# Mutating a minibinder against Spiroplasma ATP synthase subunit delta

The starting design was a 93-residue helical minibinder that lay against Spiroplasma ATP synthase subunit delta using its first and third helices.

Target sequence: MLISEKFIDNYAAALMDLALETKKNDHFLEVSNIIVELFKQEPDYIKLMMNADIPKEERKNILAKPFQKVIDPLILNALFLLIDREAFCYVRRIFKRLRKLINISYDVQYGNIYSTQPLTKKQITTIETKLSKKFGYHIELVNKIDSSLLGGVRIKIKHEIIDGSIAGQLETMRQKAIHNK

Starting binder: DRRRRRRRVRSLARLAKELFPFIASFEDDDDSDVYRRYWRRFRRFARRFENADDDDDLEEARAALMAAIIFLLKQAIKYLLRRYRRRRRRRDD

Predicted starting complex, target first:
Amino acid sequence: MLISEKFIDNYAAALMDLALETKKNDHFLEVSNIIVELFKQEPDYIKLMMNADIPKEERKNILAKPFQKVIDPLILNALFLLIDREAFCYVRRIFKRLRKLINISYDVQYGNIYSTQPLTKKQITTIETKLSKKFGYHIELVNKIDSSLLGGVRIKIKHEIIDGSIAGQLETMRQKAIHNK
Amino acid sequence: DRRRRRRRVRSLARLAKELFPFIASFEDDDDSDVYRRYWRRFRRFARRFENADDDDDLEEARAALMAAIIFLLKQAIKYLLRRYRRRRRRRDD
């Protein structure tokens, strides 16, 4: 791993930790989109922030003027640290990485799998894997007992994804795999 | 979910509304009137989709507001770059 890749990864991970701690994932995502696109269109602004002939405090003041109304102070301070570290040239790469981390976190969907009997971890993992492949995002399920079920399983995902025919089809496939010779 | 998308659209709309007069204070030339008319059109467009119920309307509103915010920031950055270059020429003289 290149030293610059390690720096970029560590910086983005720190920003991801801040997003999670403050519960501002949506804002950090929108800011990441803004920063990546804006500095693609205005690379001379990055060159200004990297210009050693300009005192760092002056560079920070220039940076703050357009962004102080748009972004959380924590993110603005992170941009100031890039100026202090003479690393503002990595700004687009850092926020592209942060955007990827946030999008991965949204792709994890949590739900419940209801059954009349406890499911093993292996059974749960098998269903999680099949659902994740089917829907294209990572699914994590917590097993809960529901004795009112007539049989099989019922899956409820936090965003009210329909669990009927799709969940029943997957359960039928699982049952066939178990009972086939 | 839809509730999160609505919240993001409202947040972007407030941001754009606050950002326009702030950035307009940087522009001190004939472009400010054109800029105000342009921004009024975008504000009316974004307000129409604020609290929209349809997912397509919400995404259209979000994309339009994001584009407006990026445009405003781009104009502010261009102004700051011109101002810095002007100051540098005066120092060199």

Binder helix 3 ran along target Ile34, Leu38, Tyr45 and Pro66, a largely nonpolar strip edged with charges. Helix 1 reached from target Asp26 and Glu30 to the loop holding target Lys69 and Val70. All structures and binding effects here were computed, and none was observed experimentally.

## The helix 3 face and its flanks

The first variant combined p.Arg4Lys, p.Leu73Arg and p.Leu80Arg. Binder Arg4 had touched target Tyr106, Leu73 target Leu38 and Pro66, and Leu80 target Lys65 and Pro66. The complex was predicted to form far less readily than with the starting design. No reliable pose emerged, plausibly because two charges had been pushed into nonpolar packing.

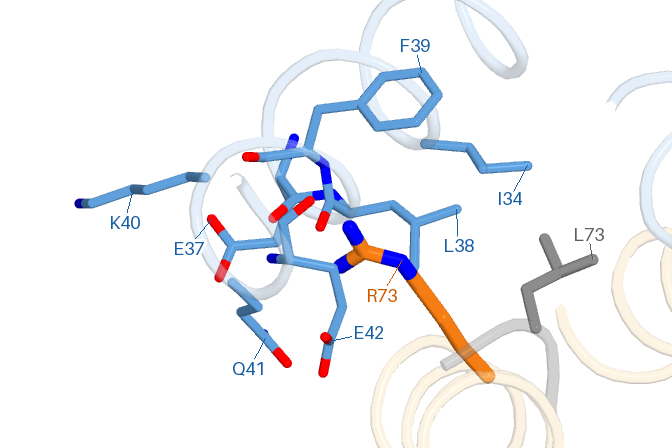
Binder p.Leu73Arg overlaid on the earlier pose near target Leu38 and Glu42, with the old side chain gray, the new one orange and target residues blue. Only one of the repeated predictions is pictured each time, with dashes for its possible hydrogen bonds; some don't hold up in repeat predictions, and the text doesn't count them.

Next came p.Phe22Trp, p.Ile77Glu and p.Leu80Arg. Besides removing Leu80, these replaced Phe22, which lay on target Lys65, Gln68 and Lys69, and Ile77, on target Leu38, Glu42 and Tyr45. The prediction strongly disfavored complex formation and left the placement uncertain. Glu77 may have clashed electrostatically with target Glu42, and Arg80 with target Lys65.

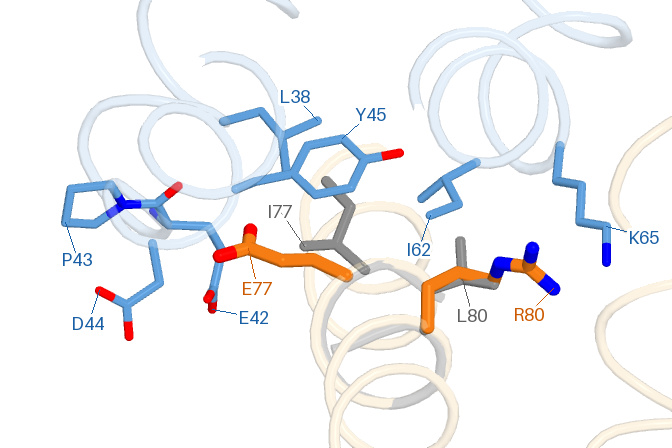
Binder p.Ile77Glu and p.Leu80Arg overlaid on the earlier pose near target Glu42, Tyr45 and Lys65.

Another variant carried p.Arg8Ser, p.Ile70Trp and p.Lys74Arg. Arg8 had touched target Asp26 and formed a salt bridge with Glu30, Ile70 had touched target Glu37, and Lys74 had met target Gln41 and Glu42. The modelled complex appeared less stable than the starting one. Tryptophan may have been too bulky, but without a dependable pose the cause stayed open.

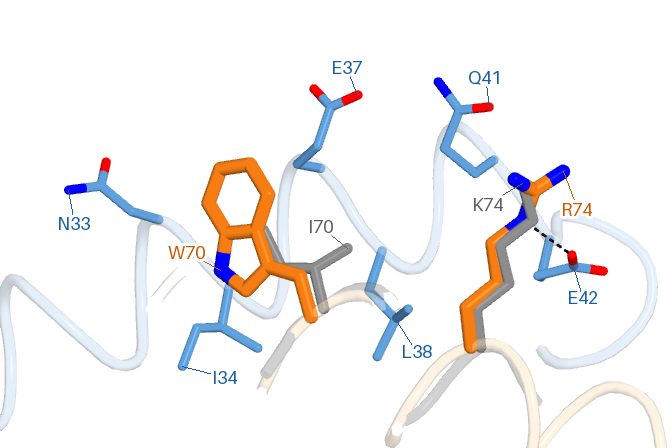
Binder p.Lys74Arg and p.Ile70Trp with target Ile34, Glu37, Gln41 and Glu42.

Mutations p.Phe22Leu, p.Met66Ser and p.Ile77Arg revisited the Phe22 and Ile77 sites and replaced a methionine resting on target Ile34. The complex was expected to form less readily. Leu22 kept only target Lys69, and Ser66 grazed target Ile34. Arg77 paired with target Glu42 but left Leu38, suggesting that a salt bridge was poor compensation for nonpolar packing.

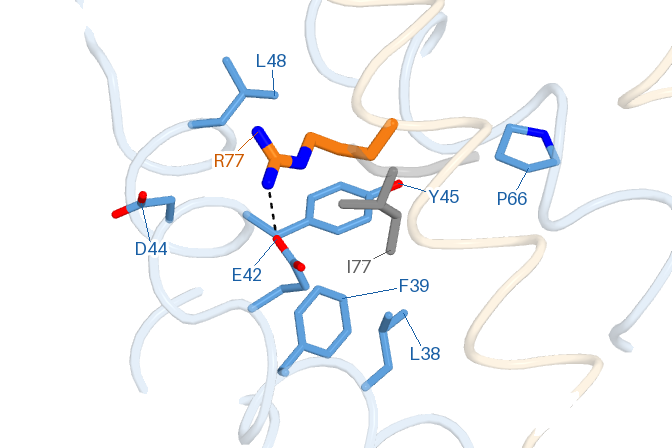
Binder p.Ile77Arg with target Leu38, Glu42 and Tyr45.

On its own, p.Arg8Phe removed the arginine beside target Asp26 and Glu30. By prediction, it left complex formation about unchanged, so the starting design stayed. The ring only brushed those acids, which suggested that the salt bridge was dispensable.

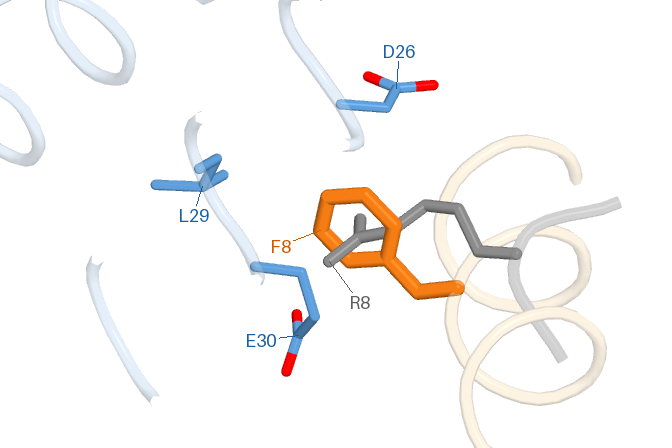
Binder p.Arg8Phe with target Asp26, Leu29 and Glu30.

## Around target Tyr45, Ile62 and Pro66

The single mutation p.Leu81Ile changed a residue lying against target Tyr45 and Leu48. The computed complex appeared more stable, and this became the best design so far. Ile81 kept both neighbors and added target Ile62, so its different branching probably fitted better. Binder Lys74 also gained a salt bridge to target Glu42, although residues 73 and 77 slipped off target Leu38.

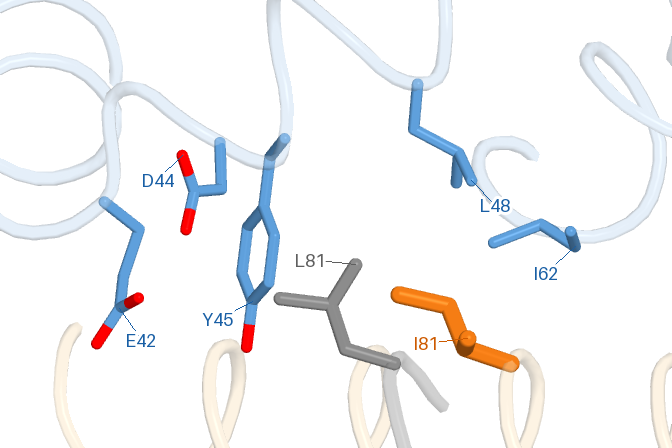
Binder p.Leu81Ile with target Tyr45, Leu48 and Ile62.

Onto that design went p.Leu12Phe, p.Lys74Arg and p.Leu80Ile. Leu12 had touched target Glu30, Lys74 target Leu38, Gln41, Glu42 and Tyr45, and Leu80 target Ile62, Lys65 and Pro66. The complex was predicted to form less readily. Phe12 stayed on target Glu30, but Arg74 lost a backbone hydrogen bond with target Tyr45, and Ile80 retained only target Pro66. Either loss may have mattered, as may binder Arg7's broken salt bridge to target Asp26.

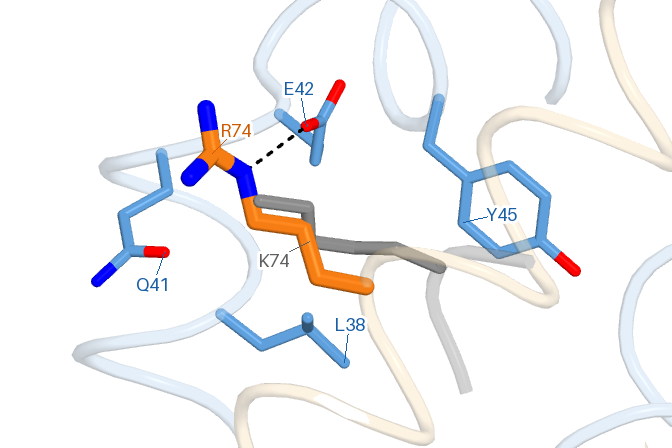
Binder p.Lys74Arg with target Leu38, Gln41, Glu42 and Tyr45.

The next set was p.Ile70Val, p.Ile77Phe and p.Leu80Val. Ile70 had met target Glu37 and Leu38, Ile77 target Tyr45 and Pro66, and Leu80 target Ile62, Lys65 and Pro66. Together they were computed to favor complex formation, and all were carried forward. The valines preserved their predecessors' contacts, while Phe77 spread across target Leu38, Tyr45, Leu63, Pro66 and Phe67. Filling that hydrophobic pocket was a plausible explanation, though the ring was never tested alone.

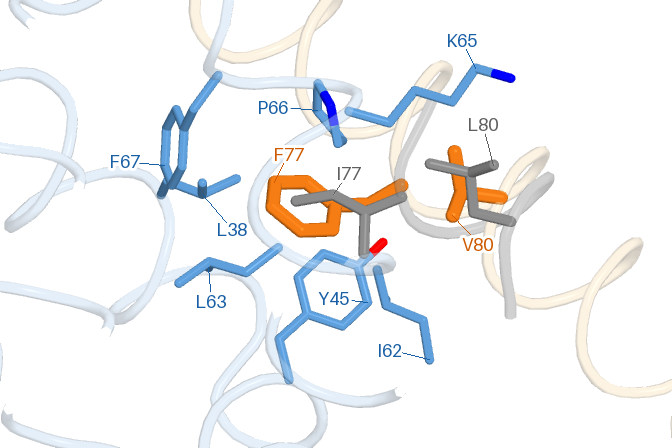
Binder p.Ile77Phe and p.Leu80Val with target Leu38, Tyr45, Leu63, Pro66 and Phe67.

## Helix 1 and the target Phe67 region

In this background, p.Arg8Phe replaced an arginine touching target Leu29 and paired with Glu30. The modelled complex appeared about as stable as that of the best design so far, and the mutation was not kept. Phe8 settled on target Asp26, Leu29 and Tyr106, perhaps an even trade of charge pairing for packing.

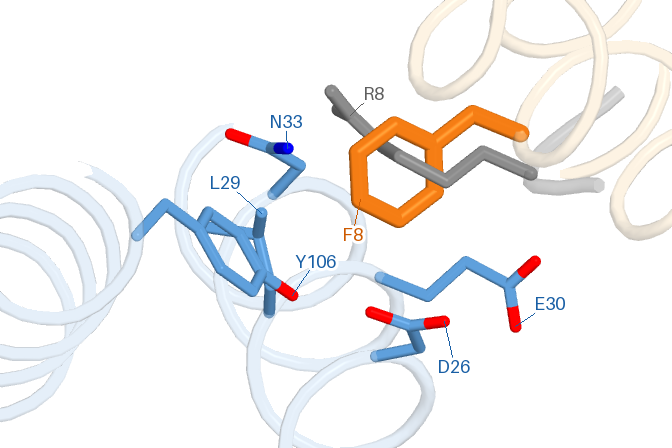
Binder p.Arg8Phe with target Asp26, Leu29, Glu30 and Tyr106.

Then came p.Leu73Phe, p.Lys78Tyr and p.Val80Leu. Leu73 had sat on target Leu38, Pro66 and Phe67, Lys78 had skimmed target Tyr45, and Val80 had touched target Ile62, Lys65 and Pro66. The complex was expected to form less readily. Phe73 added target Ile34 and Val70, Tyr78 found no lasting partner, and Leu80 lost target Ile62. Larger residues may have crowded binder Phe77, since extra contacts did not guarantee a better fit.

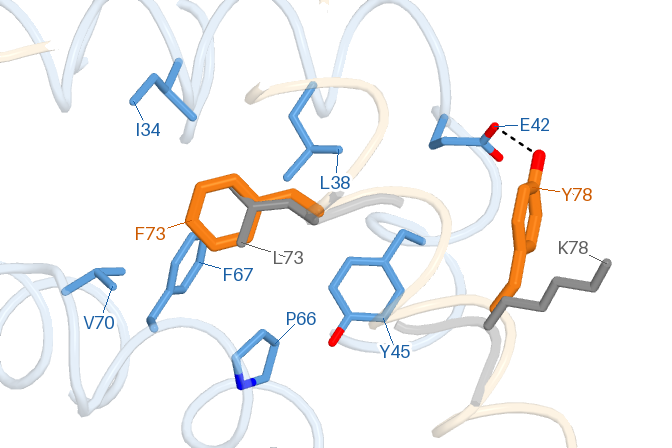
Binder p.Leu73Phe and p.Lys78Tyr with target Leu38, Tyr45, Pro66 and Phe67.

Mutations p.Arg8Tyr, p.Phe22Ser and p.Leu73Tyr replaced Arg8 at target Glu30, Phe22 along target Lys65, Gln68 and Lys69, and Leu73 at target Phe67. The calculation strongly disfavored complex formation and gave no trustworthy pose. One possible cause was burial of Tyr73's bulky ring and polar hydroxyl among nonpolar residues.

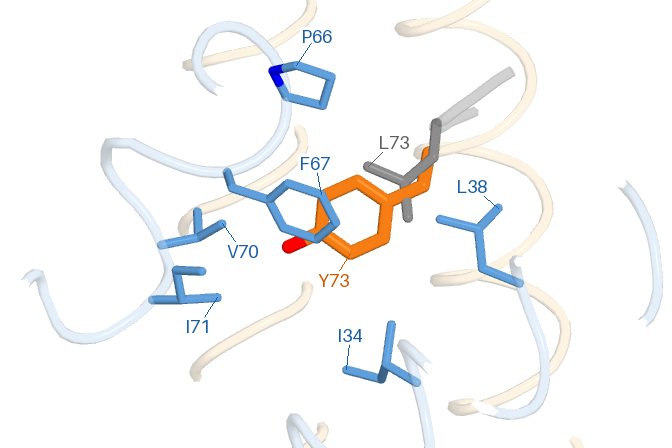
Binder p.Leu73Tyr with target Leu38, Pro66 and Phe67.

Another variant joined p.Arg8Phe to p.Ser11Val and p.Ala46Val. Arg8 had contacted target Leu29 and Glu30, while the other two had no steady partners. The predicted complex appeared more stable, making this the best design so far. Phe8 covered target Asp26, Leu29, Glu30 and Tyr106, Val11 met target Asp26 and Glu30, and Val46 remained off the interface. Binder Arg4 and Arg62 gained salt bridges to target Asp107 and Glu30, respectively. Because Phe8 alone had been neutral, the gain apparently needed at least one valine, with Val11 the more obvious candidate.

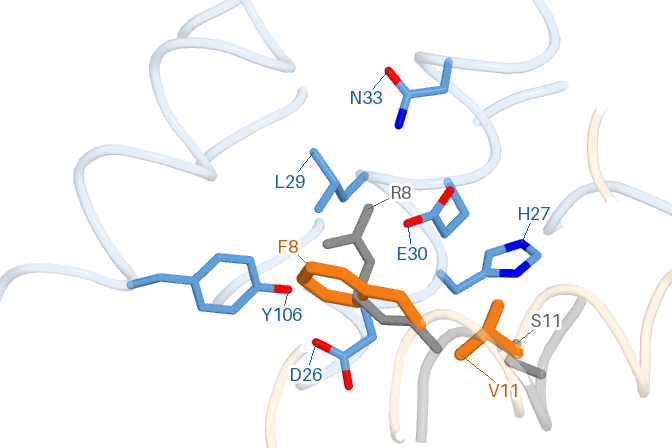
Binder p.Arg8Phe and p.Ser11Val with target Asp26, Leu29, Glu30 and Tyr106.

## The target Lys69 loop and the edges of helix 3

The following variant carried p.Glu18Arg, p.Phe22Val and p.Met66Asn. Glu18 had grazed target Lys69, Phe22 had lain on target Lys65, Gln68 and Lys69, and Met66 on target Asn33 and Ile34. The complex was predicted to form more readily, and all three were kept. Arg18 hydrogen-bonded to the backbone of target Val70, while Val22 and Asn66 made only light contact. Binder Leu12 and Val70 reached target Ile34, and Leu15 reached target Val31, so the helices may have seated more closely.

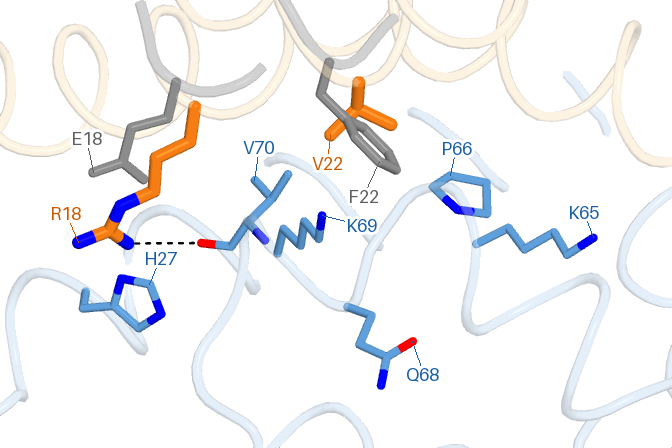
Binder p.Phe22Val and p.Glu18Arg with target Lys65, Lys69 and Val70.

The lone mutation p.Arg87Gln removed an arginine paired with target Glu58 but close to target Lys65. It left predicted complex formation about unchanged and was not adopted. Gln87 made no persistent contact, so the lost attraction and repulsion may have cancelled.

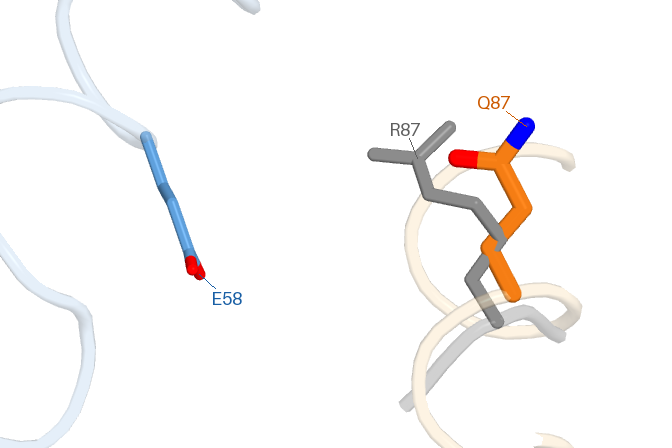
Binder p.Arg87Gln with target Glu58.

Next were p.Val9Ala, p.Phe26Tyr and p.Lys74Leu. Val9 had no steady partner, Phe26 had touched target Lys65, and Lys74 had bonded with target Gln41, Glu42 and Tyr45. The modelled complex appeared less stable than that of the best design so far. Ala9 stayed clear of the target, and Tyr26 added a hydrogen bond to target Lys65's backbone. Leu74 lay on target Leu38 and Gln41 but gave up the bonds to Gln41 and Glu42, a likely cost.

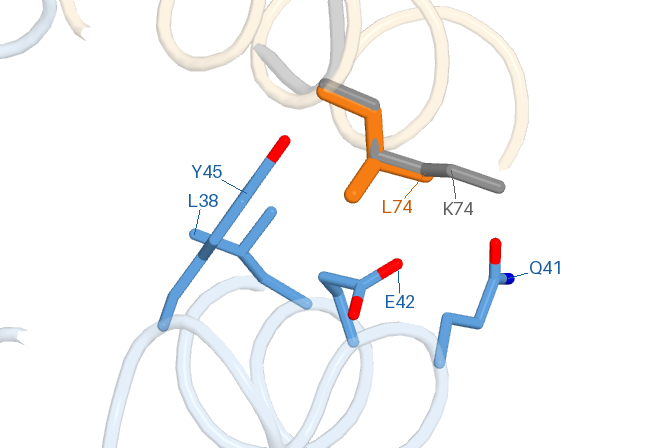
Binder p.Lys74Leu with target Leu38, Gln41, Glu42 and Tyr45.

Mutations p.Arg7Tyr, p.Val70Ala and p.Val80Phe replaced Arg7, paired with target Asp26, Val70, on target Ile34, Glu37 and Leu38, and Val80, on target Ile62, Lys65 and Pro66. The complex was expected to form far less readily, and its arrangement was unresolved. A lost salt bridge, a cavity at binder position 70 and crowding at 80 were all possible causes.

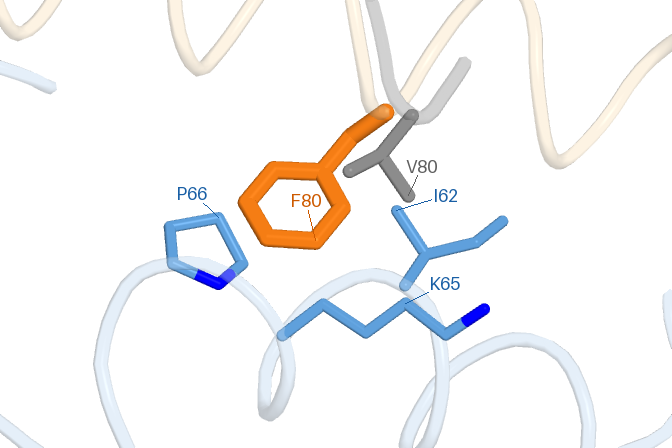
Binder p.Val80Phe overlaid on the earlier pose near target Ile62, Lys65 and Pro66.

## The whole interface

The best design overall carried p.Arg8Phe, p.Ser11Val, p.Glu18Arg, p.Phe22Val, p.Ala46Val, p.Met66Asn, p.Ile70Val, p.Ile77Phe, p.Leu80Val and p.Leu81Ile. Its predicted binding was far better than the starting design's, with a confidently modelled interface.

Final binder: DRRRRRRFVRVLARLAKRLFPVIASFEDDDDSDVYRRYWRRFRRFVRRFENADDDDDLEEARAALNAAIVFLLKQAFKYVIRRYRRRRRRRDD

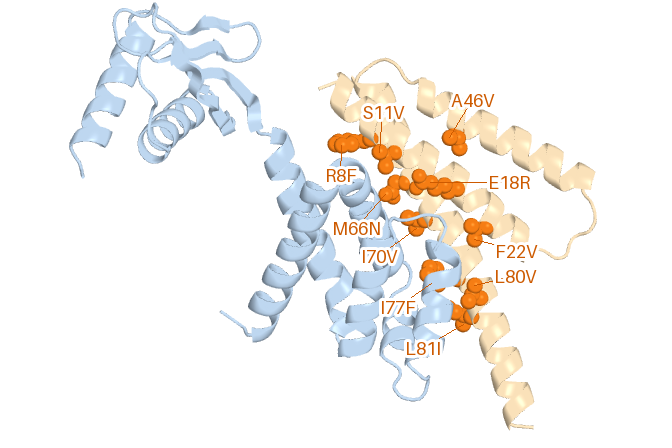
The final complex, with the target pale blue, the binder pale orange and side chains that differ from the start as orange spheres.

The predictions favored a nonpolar helix 3 face over target Leu38, Tyr45, Ile62, Pro66 and Phe67. Its center was an aromatic ring at binder position 77, surrounded by Leu73, Ile81 and compact valines at 70 and 80. Along the edges, they favored binder Lys74 against target Gln41 and Glu42, Phe8 with Val11 over target Asp26 and Glu30, and Arg18 at the target Val70 backbone. The salt bridges from binder positions 8 and 87 appeared optional.

They disfavored variants with charges at binder positions 73, 77 or 80, rings at 70, 73 or 80, or a replacement for Lys74. Those mutations were always tested alongside others, so the evidence was stronger for the overall pattern than for any single position.